# Mutating a minibinder against a DUF7147 domain-containing protein

The target is a DUF7147 domain-containing protein, and the sequence used here may represent just one domain of it.

Target sequence: MIQRFIELGEGYSDLYELLEIAKTNQERIAHMLQFETIKNDKKVCSLVVILKPTTTGDFQPLYICREGIPVFENKKSKRVILFEETAEQLGKKVATFTVKPSTTFPEKELFFNHLIGILRMNNFIPPMK

Starting binder, a helical design of 91 residues: SRREELREFLEELLEAVRAALRRLGLDGYSEEEVRDAAAYFFNYFFTLEELAEAAGISVEEARRAVERARRTFAPHLDRIRREVYRLVQLQ

The site centers on a target helix carrying L110, N113, H114, G117, I118, R120, M121 and N122. Around it lie strand residues F97 and T98 and loop residues including K100, P106, E107, P127 and M128.

All structures and effects below come from a structural model, so they are plausible predictions that no experiment has checked. Each variant is compared with the reference, the best design so far, which is initially the starting binder. Mutations are always in the binder.

## 1. Y85F

Y85, in the binder's fifth helix, packs against target I118, M121 and N122. With Y85F, predicted affinity is lower. Phenylalanine touches the same three residues, so the contacts offer no clear explanation. The missing hydroxyl suggests that a polar group is useful near the target's N122. The reference is unchanged.

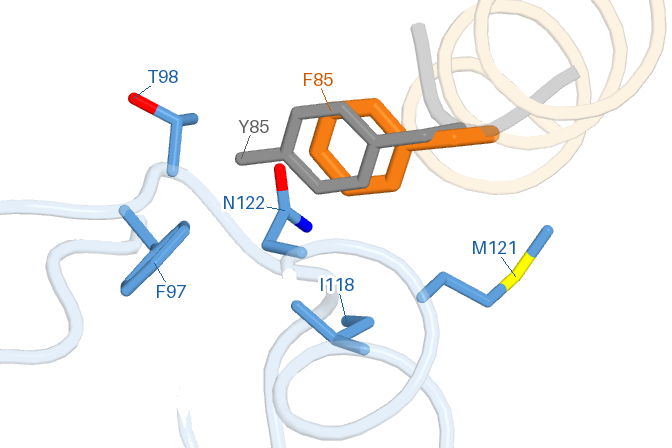
Y85F beside target F97, T98, I118, M121 and N122, with the old side chain in gray, the new one in orange and target residues in blue. Dashes in these pictures mark polar contacts in a single prediction; the text goes by what most predictions agree on, which may be fewer bonds.

## 2. F45V

F45, in binder helix 2, lies against target H114, G117 and M121. F45V is expected to reduce affinity sharply, and the model cannot place this variant with confidence. Glycine has no side chain, so G117 probably leaves a shallow hollow on the target helix that a ring can cover and valine cannot reach across. F45 stays.

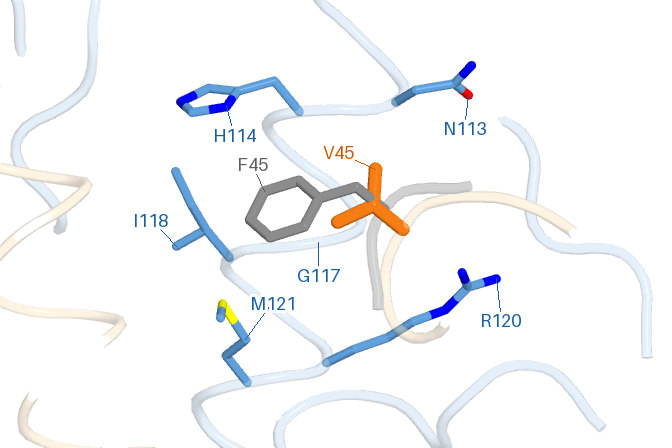
F45V with target N113, H114, G117, I118, R120 and M121.

## 3. Q89L

Near the end of binder helix 5, Q89 rests on target T98 and hydrogen-bonds to its backbone. Predicted affinity is much lower for Q89L. Leucine cannot form that bond and only grazes T98. The likely problem is that it gives up a polar contact without finding any packing in exchange. The mutation is dropped.

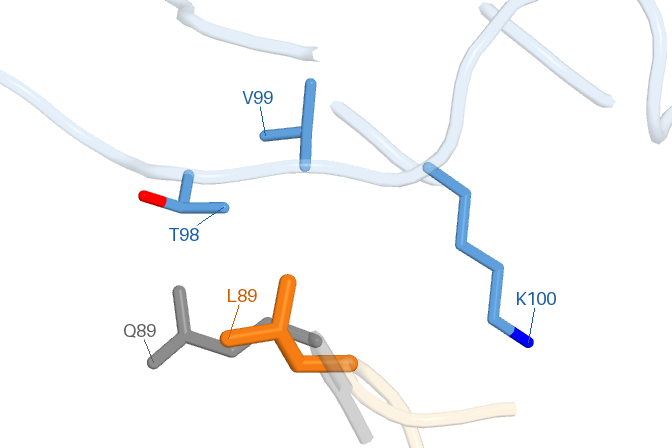
Q89L near target T98, V99 and K100.

## 4. F46I

F46 sits in the loop after binder helix 2 and packs on target L110 and N113. Isoleucine here is expected to reduce affinity substantially. It makes only glancing contact with N113 and M128 and no longer reaches L110. A shorter, branched side chain apparently cannot span the same surface as the ring, and F46 is retained.

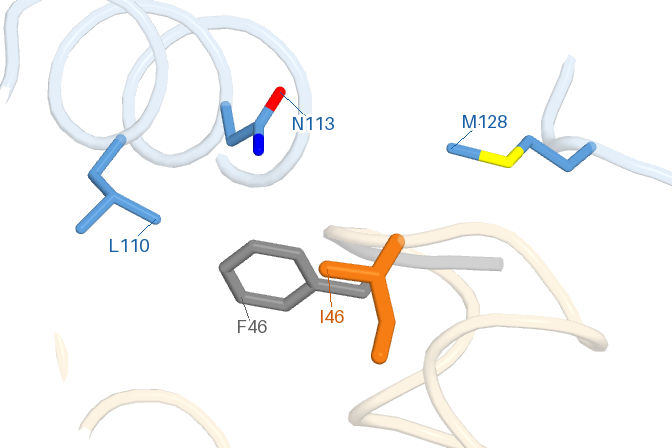
F46I with target L110, N113 and M128.

## 5. F45W

This variant puts a larger aromatic residue in place of binder F45, which covers target H114, G117 and M121. Predicted affinity is far lower, and no reliable binding arrangement emerges. Aromatic character alone is evidently insufficient. The double ring may be too bulky for the space over G117, so the reference keeps phenylalanine.

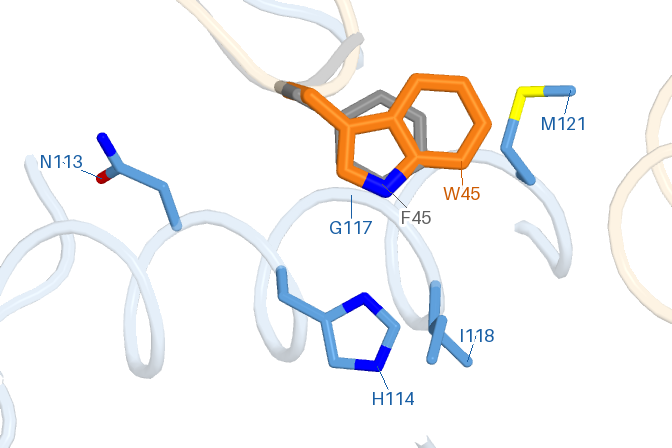
F45W against target N113, H114, G117, I118 and M121.

## 6. F45S

Serine, small and polar, replaces the binder ring that lies on target H114, G117 and M121. The mutation is expected to reduce affinity greatly. S45 hydrogen-bonds to the backbone of target N113, but the ring's packing is gone, and binder V84 also loses contact with target M121. One hydrogen bond seems a poor trade for that much buried surface. F45S is set aside.

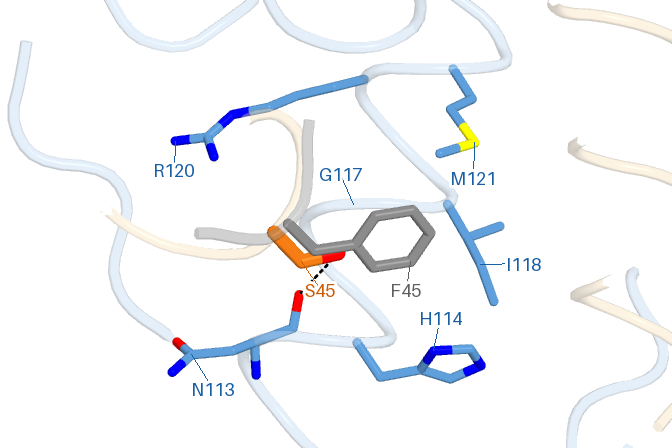
F45S among target N113, H114, G117, I118, R120 and M121.

## 7. Y44W

Y44, in binder helix 2, packs on target R120 and M121 and makes a backbone hydrogen bond with R120. For Y44W, predicted affinity is much lower. Tryptophan keeps all of these interactions, which leaves the size of the loss unexplained. Its extra bulk or the absent hydroxyl could be responsible. Tyrosine remains in the reference.

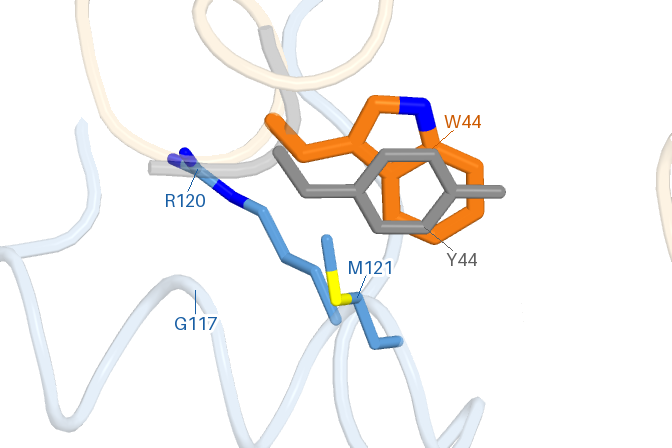
Y44W next to target G117, R120 and M121.

## 8. F46L

Leucine is tried in place of binder F46, whose ring touches target L110 and N113. The result is a far lower predicted affinity. L46 still packs on N113 but misses L110, as isoleucine did. The two variants together suggest that this position needs the reach and flat face of the ring, beyond simple hydrophobicity. Neither is carried forward.

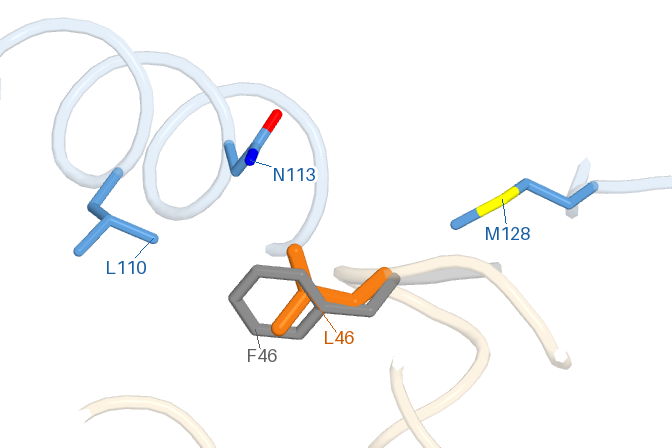
F46L beside target L110, N113 and M128.

## 9. R81Q

From binder helix 5, R81 packs on target M121 and hydrogen-bonds to its backbone. R81Q is expected to reduce affinity. Glutamine preserves both contacts, so their presence does not account for the difference. M121 is near the C-terminal end of its helix, where exposed carbonyl oxygens may favor a positively charged partner. R81 is kept.

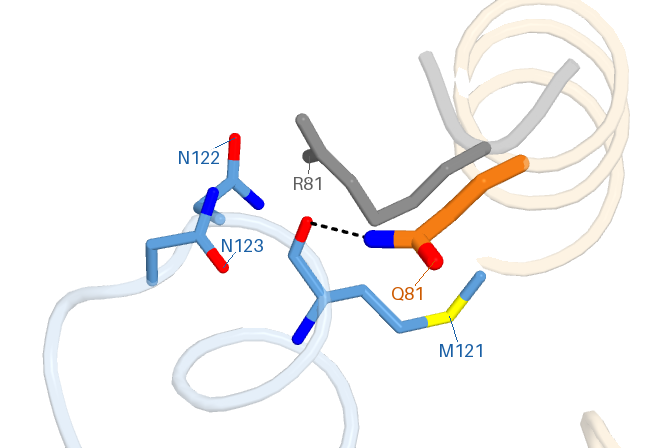
R81Q with target M121, N122 and N123.

## 10. F45T

F45T places a short, branched side chain with a hydroxyl where the binder's ring meets target H114, G117 and M121. Predicted affinity is again much lower, and the modelled placement of the binder is uncertain. Threonine is close to valine in shape and presumably leaves the same surface uncovered. The starting binder is still the reference.

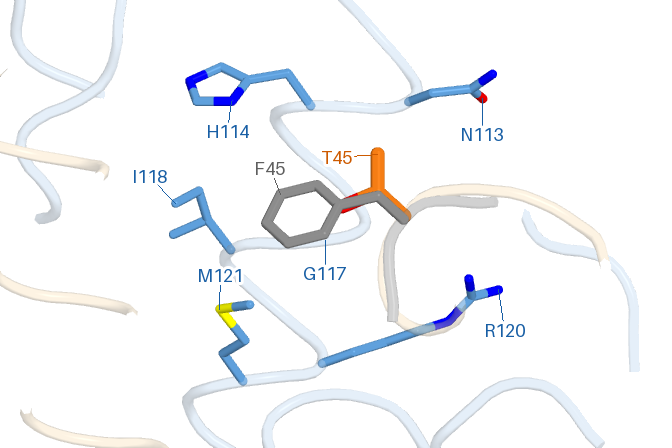
F45T facing target N113, H114, G117, I118, R120 and M121.

## 11. E5A

E5, in binder helix 1, packs against target P106 and L110. E5A is expected to enhance affinity. Alanine keeps only the P106 contact, and elsewhere binder Q89 stops packing on target T98, so added contact is not the explanation.

A charged carboxylate may be costly against two nonpolar residues, especially with the target's acidic E107 and E109 close by. Alanine also favors helix formation. E5A becomes the reference.

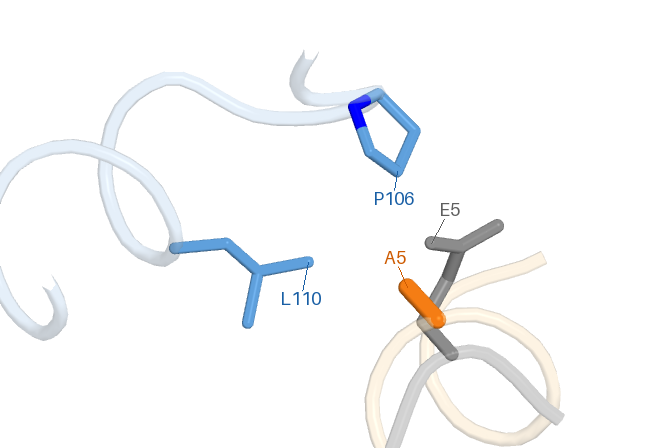
E5A beside target P106 and L110.

## 12. F45N

On the new reference, asparagine replaces binder F45, still packed on target H114, G117 and M121. This is expected to reduce affinity severely, and the model settles on no dependable arrangement. The amide is planar like the ring, but probably too small and polar to cover this patch. The reference remains E5A.

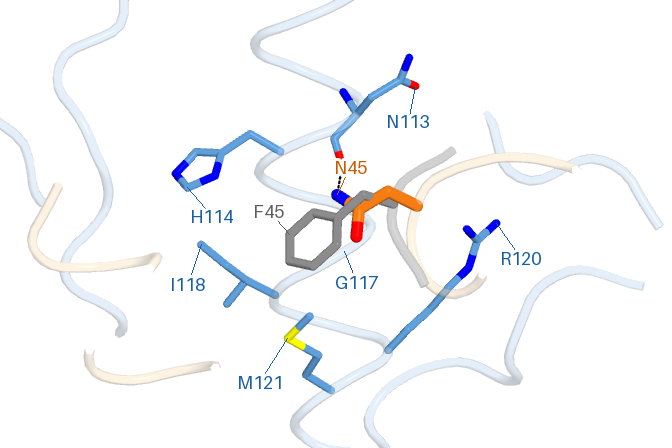
F45N with target N113, H114, G117, I118, R120 and M121.

## 13. Y85N

Binder Y85, which contacts target I118, M121 and N122, is exchanged for a much shorter polar residue. Predicted affinity is higher with Y85N. Asparagine still packs on M121 and now hydrogen-bonds to N122. It gives up I118, but binder F45 and Q89 both gain contact with that residue.

Removing the ring may let these neighbors settle closer while the amide supplies a partner for N122. That reading also fits Y85F, which kept the bulk and lost the polarity. The reference is now E5A/Y85N.

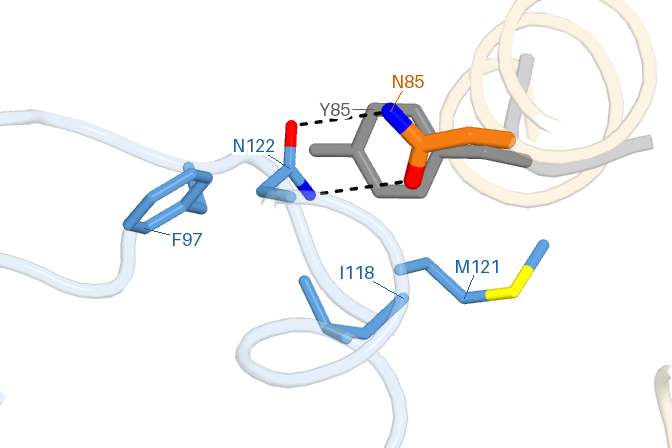
Y85N near target F97, I118, M121 and N122.

## 14. A5E

Binder A5 touches target P106, and A5E restores the original glutamate while leaving N85 in place. Predicted affinity is lower. E5 regains its contact with target L110, and binder Q91 adds a hydrogen bond to the backbone of target V99, yet these do not compensate. Alanine is thus preferred with either Y85 or N85, consistent with a penalty for negative charge here. A5 stays.

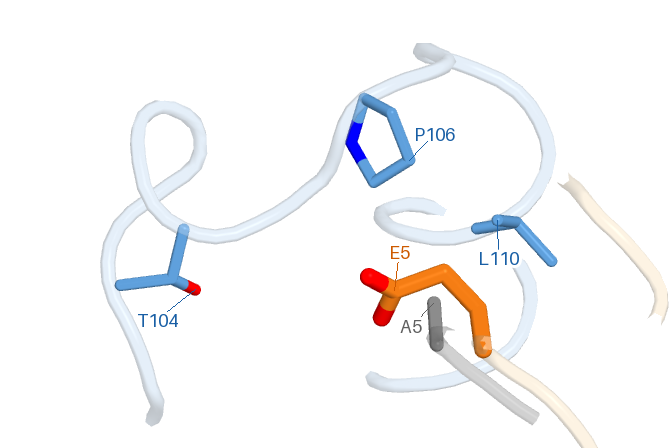
A5E with target T104, P106 and L110.

## 15. S1P

S1, at the binder's N-terminus, only brushes target P106. With proline there, predicted affinity is essentially unchanged. P1 makes the same marginal contact, and this position probably lies too far toward the edge of the interface to matter much. The mutation is not adopted.

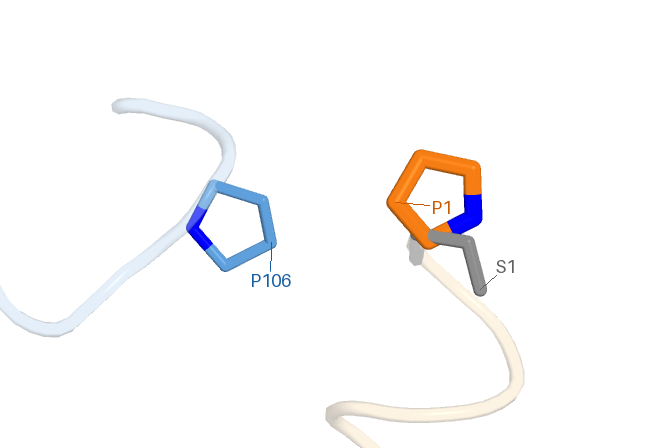
S1P near target P106.

## 16. F45I

In the current reference, binder F45 packs on target I118 as well as H114, G117 and M121. F45I is expected to reduce affinity by a wide margin, and the binder's position on the target becomes uncertain. Isoleucine is strongly hydrophobic, so the likely shortcoming is shape: a branched chain cannot lie across the helix as a flat ring does. F45 is retained.

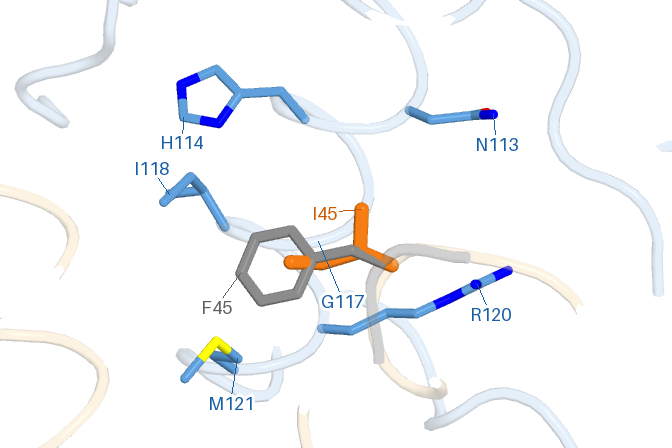
F45I against target N113, H114, G117, I118, R120 and M121.

## 17. Q89I

Binder Q89 now packs on target I118 while hydrogen-bonding to the T98 backbone. Q89I leaves predicted affinity about the same. Isoleucine loses the hydrogen bond but packs on both F97 and I118 of the target, which may offset the loss.

Leucine found no such packing, although it was tried with Y85 present, so the difference could reflect the surroundings as well as the side chain. The reference keeps Q89.

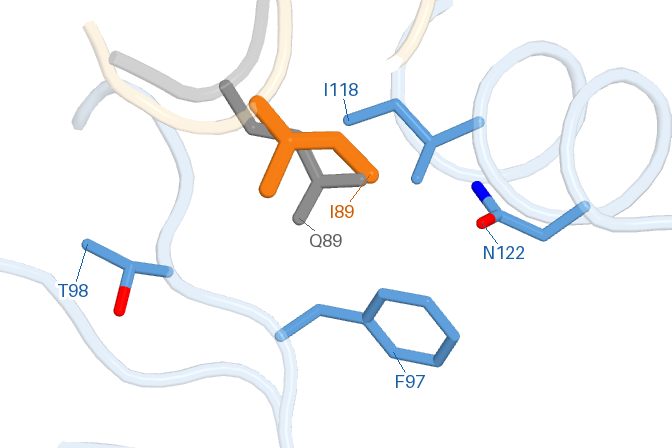
Q89I with target F97, T98, I118 and N122.

## 18. F45S

Serine is tried at binder position 45 in the E5A/Y85N background, replacing the ring on target H114, G117, I118 and M121. Predicted affinity is far lower, as before. S45 again hydrogen-bonds to the backbone of target N113.

The losses extend along the interface: binder F41 leaves target M121, Y44 leaves P127, and Q89 loses its bond to T98. The ring therefore seems to help seat the whole binder. The reference does not change.

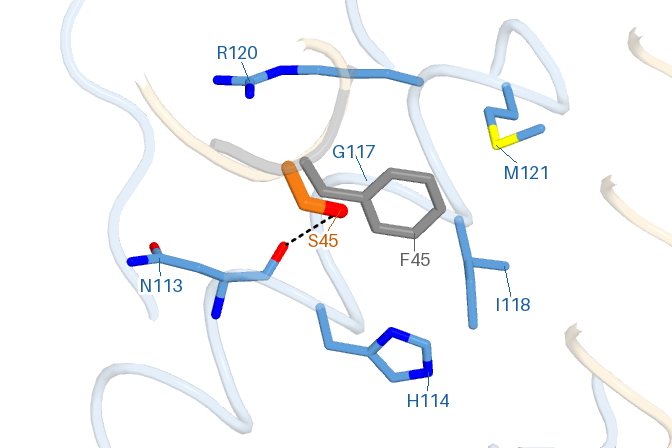
F45S in the E5A/Y85N background, with target N113, H114, G117, I118, R120 and M121.

## 19. V88L

V88, in binder helix 5, makes only faint contact with target H114 and I118. V88L has no appreciable effect on predicted affinity. Leucine just grazes target M121 instead, and binder Q89 loses its packing on I118. The larger side chain appears to add no useful buried surface, and valine is kept.

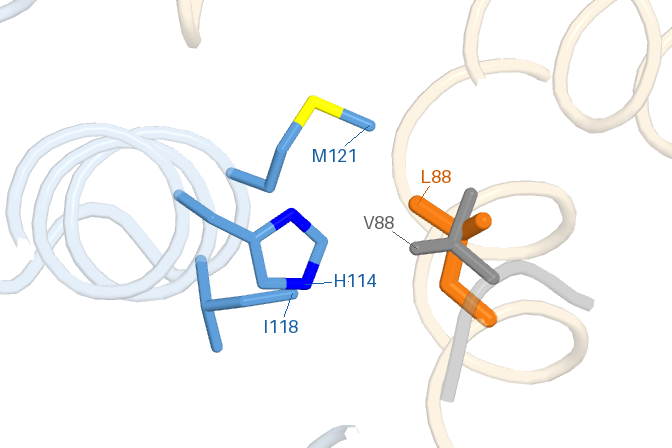
V88L beside target H114, I118 and M121.

## The final design

The best design is E5A/Y85N. Its predicted affinity is much higher than that of the starting binder, and its interface is modelled with confidence.

Final sequence: SRREALREFLEELLEAVRAALRRLGLDGYSEEEVRDAAAYFFNYFFTLEELAEAAGISVEEARRAVERARRTFAPHLDRIRREVNRLVQLQ

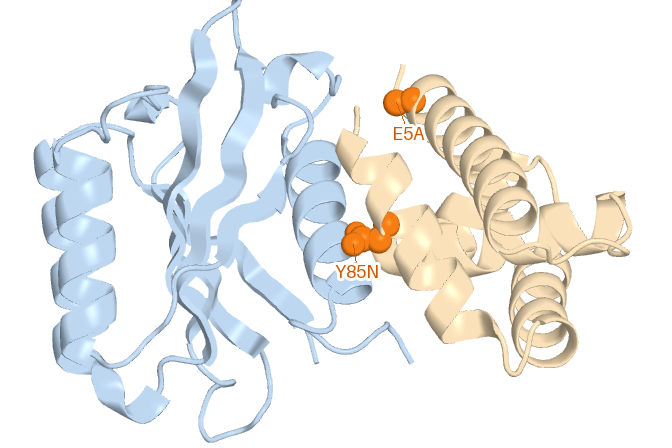
The final complex, with the target in pale blue, the binder in pale orange and the side chains that differ from the start as orange spheres.

## What this target wants from a binder

The predictions favor an aromatic core laid along the target helix. Binder F45 covers target H114, G117, I118 and M121, and every replacement tried, whether smaller, larger or more polar, is expected to reduce affinity greatly. Position 46 also favors phenylalanine, which reaches both L110 and N113, while position 44 prefers tyrosine to tryptophan against R120 and M121.

Target M121 is the hub, surrounded by binder F41, Y44, F45, R81, V84 and N85. At this end of the helix, the model favors arginine over glutamine at 81 and a compact hydrogen-bonding residue at 85 to meet target N122. Position 89 accepts either glutamine bonded to the T98 backbone or, with N85 present, isoleucine packed on F97 and I118.

Near target P106, small, neutral alanine is preferred at binder position 5. Binder R2 and E12 form modelled salt bridges with target E107 and K100, and F9 packs on H114, though none of the three was varied. The single substitutions at positions 1 and 88 made little difference.

The predictions argue against resizing the rings at 44, 45 and 46, placing glutamate at 5 or phenylalanine at 85, and giving up the hydrogen bond at 89 without packing to replace it.